# Minibinder design against a Euplotes harpa AP2/ERF domain-containing protein

The binder covers a largely hydrophobic surface on an AP2/ERF domain-containing protein from Euplotes harpa. Aliphatic side chains on a target helix lie beside aromatic loop residues, with charged and polar groups around them. All structures and binding outcomes here are computed predictions, and none comes from an experiment.

Target sequence: MSKYDFSGKATALLDVLLSFGNKTVVEGKAKSASRARSASQSRSQFIGVSKNGDKWQALITVNKRKTYIGSYSCEQHAAVAFDFYSIVLHYFTATTNFSYAKQDVIDMIANFKNNGDELRPEELHF

Starting binder, 63 residues: PFERMVAEFAAQIREIPEDSHLYEMAQLALDALRAERGKSLEKQRQLAEIIRVVLEQARRAAQ

Co-folded model of the target and the binder:
Amino acid sequence: MSKYDFSGKATALLDVLLSFGNKTVVEGKAKSASRARSASQSRSQFIGVSKNGDKWQALITVNKRKTYIGSYSCEQHAAVAFDFYSIVLHYFTATTNFSYAKQDVIDMIANFKNNGDELRPEELHF
Amino acid sequence: PFERMVAEFAAQIREIPEDSHLYEMAQLALDALRAERGKSLEKQRQLAEIIRVVLEQARRAAQ
Repeated sequence: MSKYDFSGKATALLDVLLSFGNKTVVEGKAKSASRARSASQSRSQFIGVSKNGDKWQALITVNKRKTYIGSYSCEQHAAVAFDFYSIVLHYFTATTNFSYAKQDVIDMIANFKNNGDELRPEELHF
Repeated sequence: PFERMVAEFAAQIREIPEDSHLYEMAQLALDALRAERGKSLEKQRQLAEIIRVVLEQARRAAQ
């Protein structure tokens, strides 16, 4: 099975974003408040995030298979990591936990590339 | 009208290599535009602009 080309997808998205003359945003879908979960169930309120020990892992479905993104000490960082890979996979129609302005996505792509094709959400400031 | 715009975009997208990330990006945006028929005019305009920018990038990549 071929590996997904996240680096190539991020580059293509960046080139498109830099060609816009205005601000474009990805509108996120916050998890519903009515779906609050107890911590004892080791579940997160964020899409693609689950607790694993004292850390939070992020997973995303690629070609009908769950794909491990990473483990993070902060739940919000796992959610941002999910959002980034969702955006790289689905571009402007991505389902995300948070909303992002054009510059936020540009900053995430730069972080990803500067860290050897790995997003480090703890370095992002939005 | 809307149908003519969608047909023109579809024709232009067919010129992009199908294994290109730009083809995938444009096709996803066109699918979203089709789904927006009869709904938000603002979303339709936004999706149309996205497709136009992606098509321009595809033309540059072909040079």

Binder helix 2 meets the target through H21, E24, M25, L28 and A32, and helix 3 through I50, V53, V54 and Q57. Substitutions are always in the binder. Each variant is made from, and compared with, the working design, meaning the best so far.

## Helix 2 and the polar edge of helix 3

H21T is predicted to impair binding severely. The histidine hydrogen-bonds to target D5 and rests against G8, K9 and A12. With threonine, no reliable binding arrangement emerges, perhaps because the shorter side chain cannot span that patch.

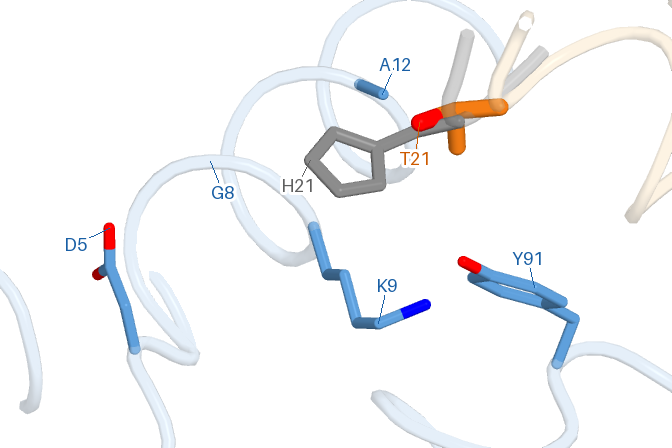
H21T near target D5, G8, K9 and A12, with the old side chain gray, the new one orange and target residues blue. In every panel, a dashed line is a polar contact in that particular model; the text counts only contacts that most of the models share.

A32S + Q57K leaves predicted affinity about the same and is not kept. Serine only grazes target T93, where alanine packs. Lysine forms a salt bridge with target D15 but gives up glutamine's contact with V16 and hydrogen bond to S19, so gains and losses may cancel.

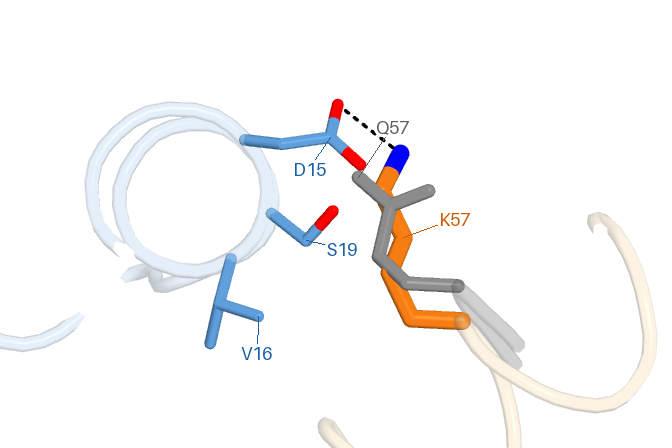
Q57K beside target D15, V16 and S19.

With H21V + L28T + V54Y, predicted affinity falls steeply. The original residues cover the target's D5 patch, H90 and Y91, and V16, respectively. The variant cannot be placed reliably, which echoes H21T, although any of the substitutions could contribute.

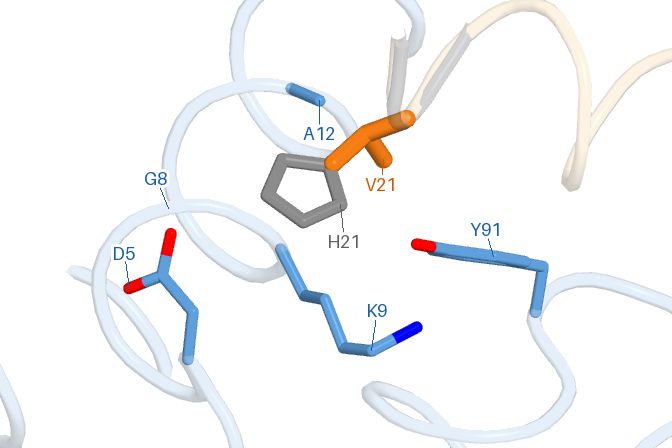
H21V, overlaid on the earlier design's pose, near target D5, G8, K9 and A12.

E24Y + L28M is predicted to bind much worse. Glutamate forms a salt bridge with target K9 and lies against Y91, whereas tyrosine finds no lasting partner. Methionine retains leucine's contacts with target H90 and Y91, making position 24 the likelier cause.

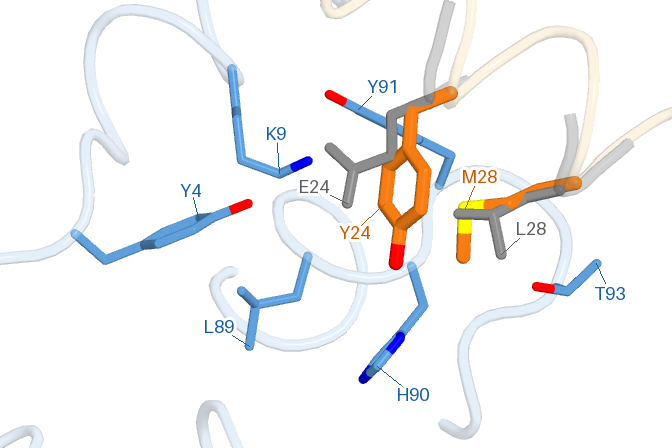
E24Y + L28M near target K9, H90 and Y91.

M25I sharply lowers predicted affinity. Methionine reaches target A12, L13, V16, Y91 and F92, while isoleucine misses L13 and V16, and helix 3 contacts shift around target F20. A long, flexible chain appears to fill this hydrophobic site better than a shorter, branched one.

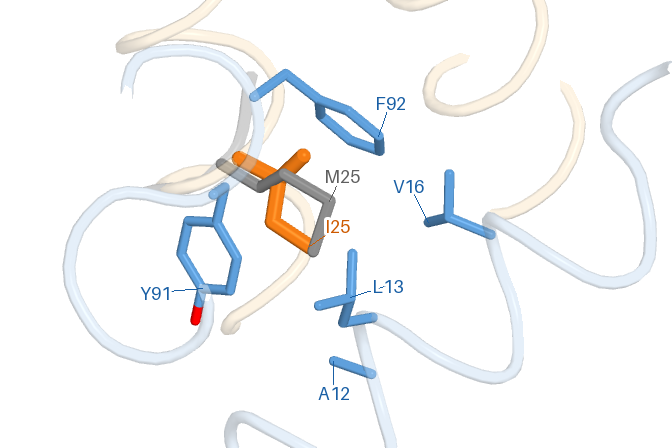
M25I among target A12, L13, V16, Y91 and F92.

## Helix 3 and the target loops

Q46R is predicted to improve binding and enters the working design. Glutamine has no persistent target contact, but the longer, positively charged arginine forms a salt bridge with target E27. That gain seems to outweigh the loss of binder Q57's hydrogen bond to target S19.

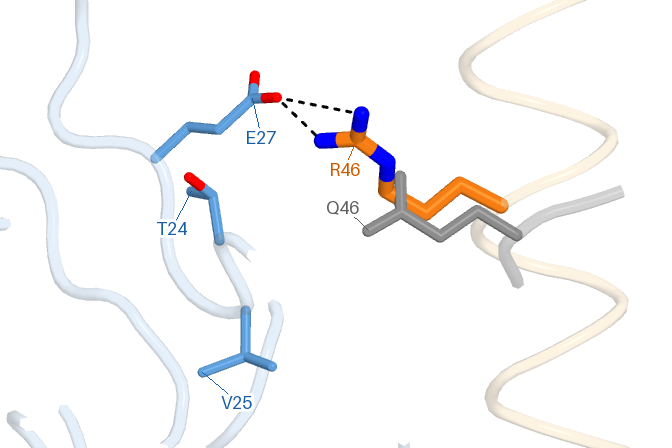
Q46R near target T24, V25 and E27.

A29N is predicted to bind far worse. Alanine brushes target T93, and asparagine brushes both F92 and T93. Elsewhere the binder even gains hydrogen bonds to target S19 and the T24 backbone, so the contacts do not explain the decline.

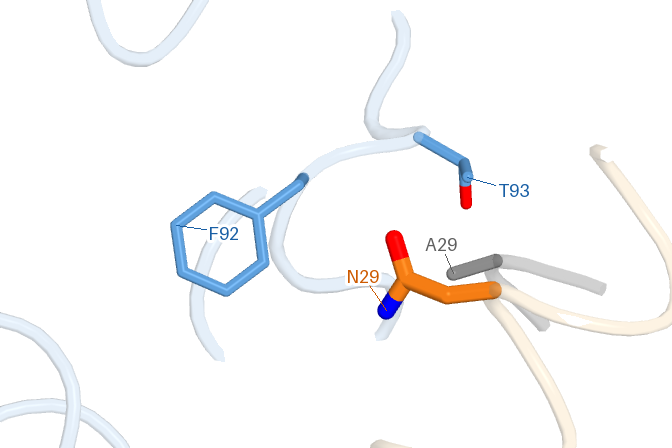
A29N beside target F92 and T93.

For E49Y + Q57W, predicted affinity falls a long way. Tyrosine exchanges a salt bridge with target K23 for packing against F20 and a hydrogen bond to the G21 backbone. Tryptophan keeps contact with target V16 and adds D15. The lost charge pair or the extra bulk may cost more than these contacts return.

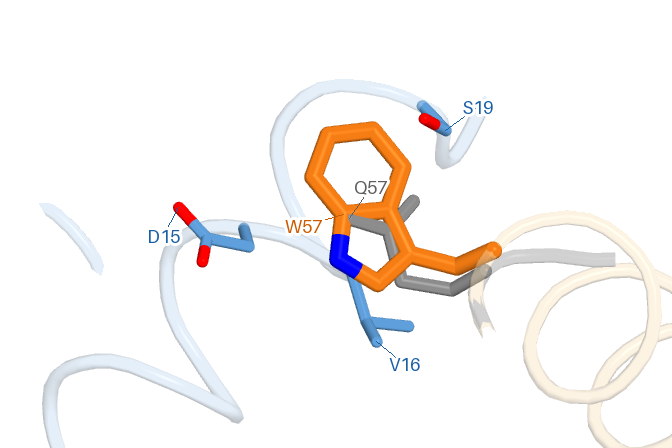
Q57W beside target D15, V16 and S19.

I50L is predicted to impair binding greatly. Both isomers touch target F20 and F92, but with leucine, binder M25 loses target F92 and binder A32 loses target T93. Although helix 3 gains contacts, the altered branching may unsettle helix 2.

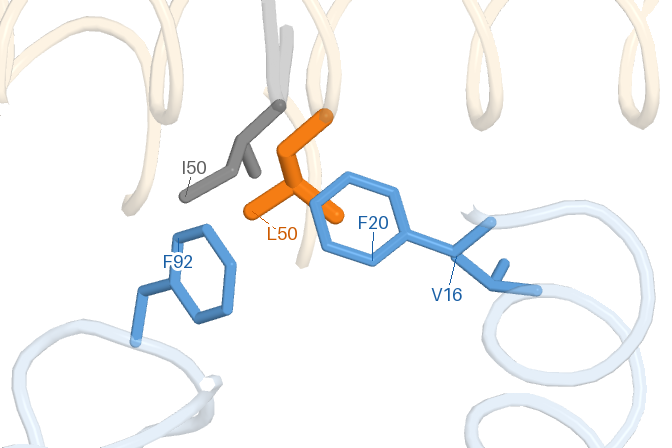
I50L among target V16, F20 and F92.

L22M + L47F + V53F brings a large fall in predicted affinity. Positions 22 and 47 go from glancing contact to packing against target V16 and T93, respectively, and position 53 stays on target F20. These contacts offer no clear explanation, though crowding is possible.

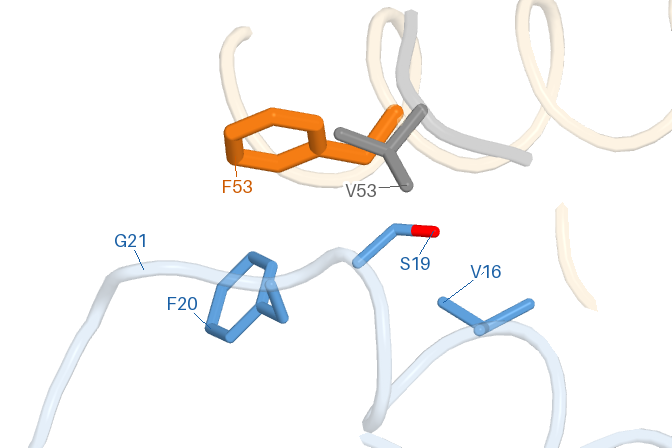
V53F near target V16, S19, F20 and G21.

## The patch around target K9 and Y91

E24P is predicted to bind much worse. It removes the salt bridge to target K9 along with the hydrogen bond and packing at Y91. Binder H21 also loses its hydrogen bond to target D5, and binder V54 leaves target V16, suggesting that proline disturbs the helix and the wider fit.

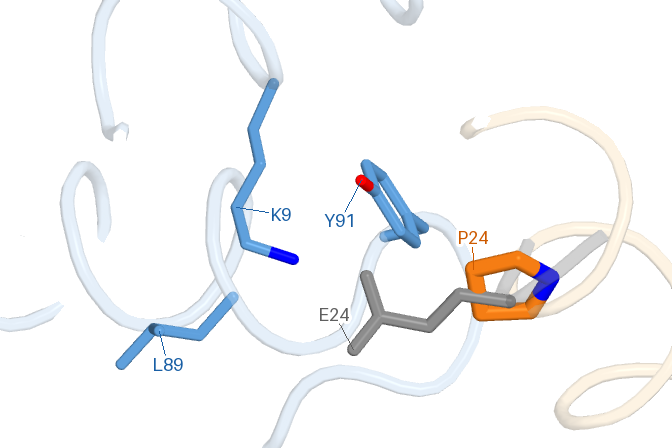
E24P near target K9, L89 and Y91.

Predicted affinity also falls sharply with E24R + L28M + L47M. Arginine holds none of glutamate's contacts and may be repelled by target K9. Binder M28 keeps target H90 but loses Y91, while position 47 still only skims the surface. The effects cannot be separated.

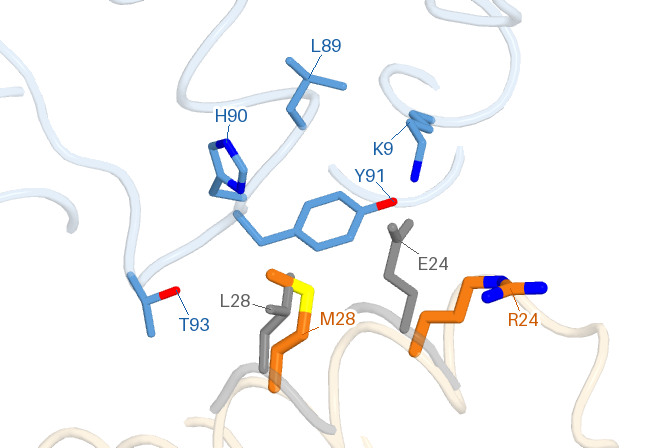
E24R + L28M near target K9, H90 and Y91.

## The surface between target D15 and F92

A29T + Q57T raises predicted affinity, and both substitutions are carried forward. Binder T57 adds packing against target D15 to the existing V16 contact, which may reflect a good fit for a compact side chain. Binder T29 grazes target F92 and T93 much as the unfavorable asparagine does. Neither threonine can be credited alone.

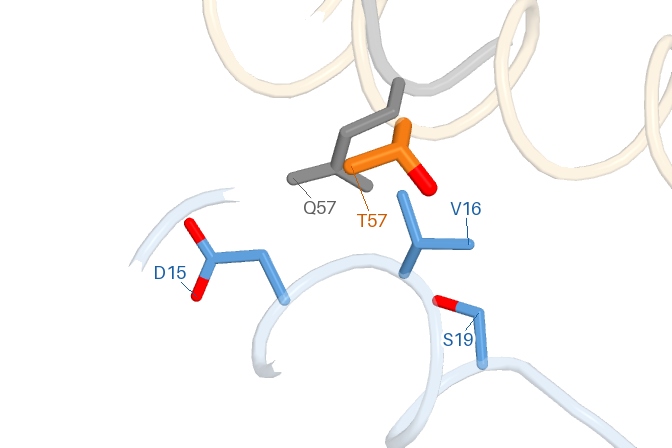
Q57T beside target D15, V16 and S19.

V53P + R60L is predicted to impair binding. Proline retains target F20 but loses valine's contact with S19, and leucine drops arginine's hydrogen bond to that same serine. Losing hold of target S19, or straining helix 3 with proline, could account for this.

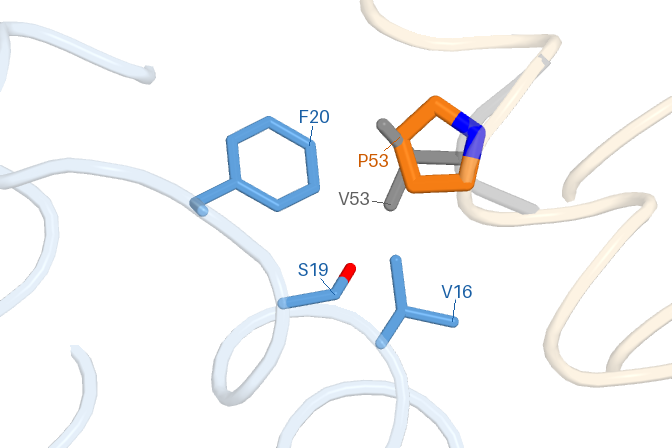
V53P near target V16, S19 and F20.

E24K + I50H is predicted to bind far worse. Lysine forfeits glutamate's interactions with target K9 and Y91. Histidine still lies against target F20 and F92, but its polar ring probably suits them less well than isoleucine does.

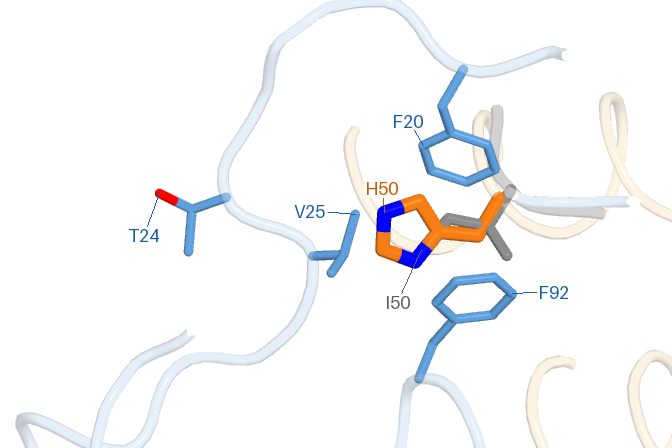
I50H among target F20, T24, V25 and F92.

## The hydrophobic center and its rim

With E24V + M25Q + V53I, predicted affinity falls heavily, and the modelled complex has no dependable geometry. Plausible causes are removal of the charge facing target K9 and insertion of a polar amide where methionine meets target L13, V16 and F92.

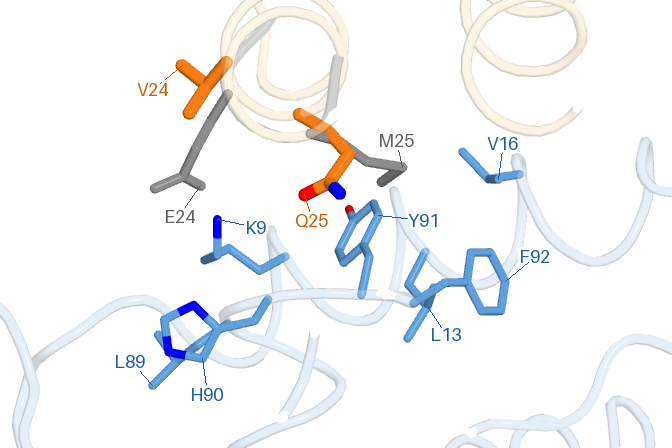
E24V + M25Q near target K9, L13, V16, Y91 and F92.

M25G + V53Y is predicted to impair binding severely, again leaving the binder's placement uncertain. Glycine removes the central hydrophobic side chain and tends to loosen helices. Tyrosine's bulk near target S19 and F20 may add to the cost.

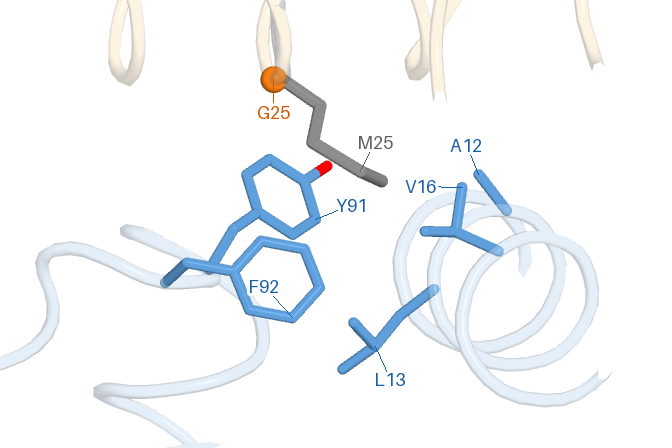
M25G, overlaid on the earlier design's pose, among target A12, L13, V16, Y91 and F92.

E24Y + M25L is predicted to bind much worse. Tyrosine touches target Y91 but lacks glutamate's salt bridge and hydrogen bond. Leucine keeps target V16, Y91 and F92 while missing A12 and L13. Like isoleucine, it seems too short to reach across the site.

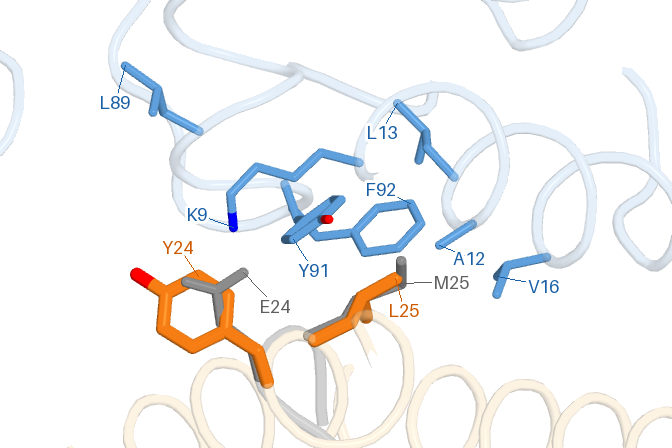
E24Y + M25L near target K9, A12, L13, V16 and Y91.

E42A + V53K + A61Q is predicted to bind better and becomes the working design. Lysine preserves valine's packing against target S19 and F20 and adds a hydrogen bond to the S19 backbone. Glutamine hydrogen-bonds to target D15, where alanine has no lasting contact. Position 42 stays off the target, and binder R46 loses its salt bridge with target E27. The new hydrogen bonds may explain the gain, but no substitution is tested alone.

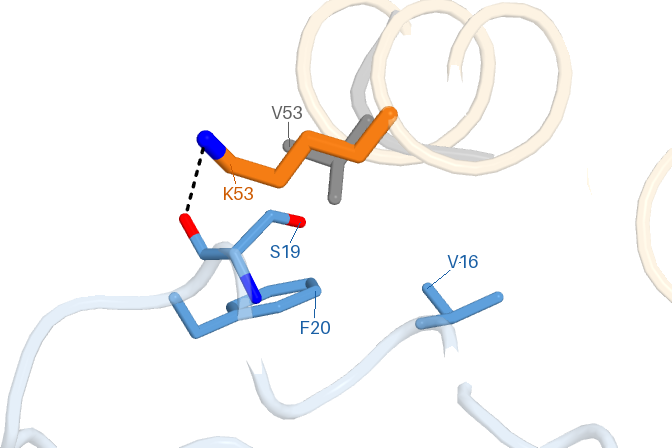
V53K near target V16, S19 and F20.

## The whole interface

The best design carries A29T + E42A + Q46R + V53K + Q57T + A61Q. It is predicted to bind far better than the starting binder, and its interface is modelled with confidence.

Final sequence: PFERMVAEFAAQIREIPEDSHLYEMAQLTLDALRAERGKSLAKQRRLAEIIRKVLETARRQAQ

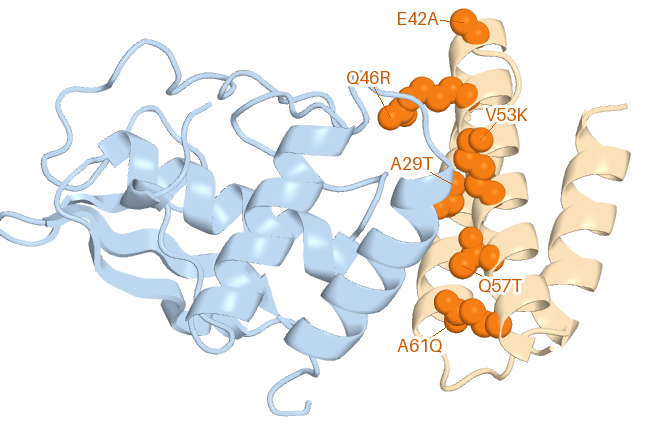
The final complex, with the target pale blue, the binder pale orange and side chains that differ from the start as orange spheres.

At the center, the predictions favor keeping the binder's original side chains: H21 against target D5, G8 and K9; acidic E24 against target K9 and Y91; long, unbranched M25 across target A12, L13, V16, Y91 and F92; and I50 against target F20 and F92. Binder L28, A32 and V54 supply nonpolar packing around them, though none is varied alone.

At the rim, the predictions favor long polar side chains on helix 3. In the final model, binder R46, K53 and Q61 hydrogen-bond to the target's V25 backbone, S19 backbone and D15, respectively. Threonines at binder positions 29 and 57 are favored as a pair.

The predictions disfavor removing or reversing the charge at binder position 24, shortening 21 or 25, and placing leucine at 50, asparagine at 29 or proline in either contacting helix. Variants that add large aromatic residues also fare poorly, always in combination with other substitutions. This target appears to want a precisely fitted hydrophobic center, bordered by polar side chains long enough to reach its charged groups and backbone.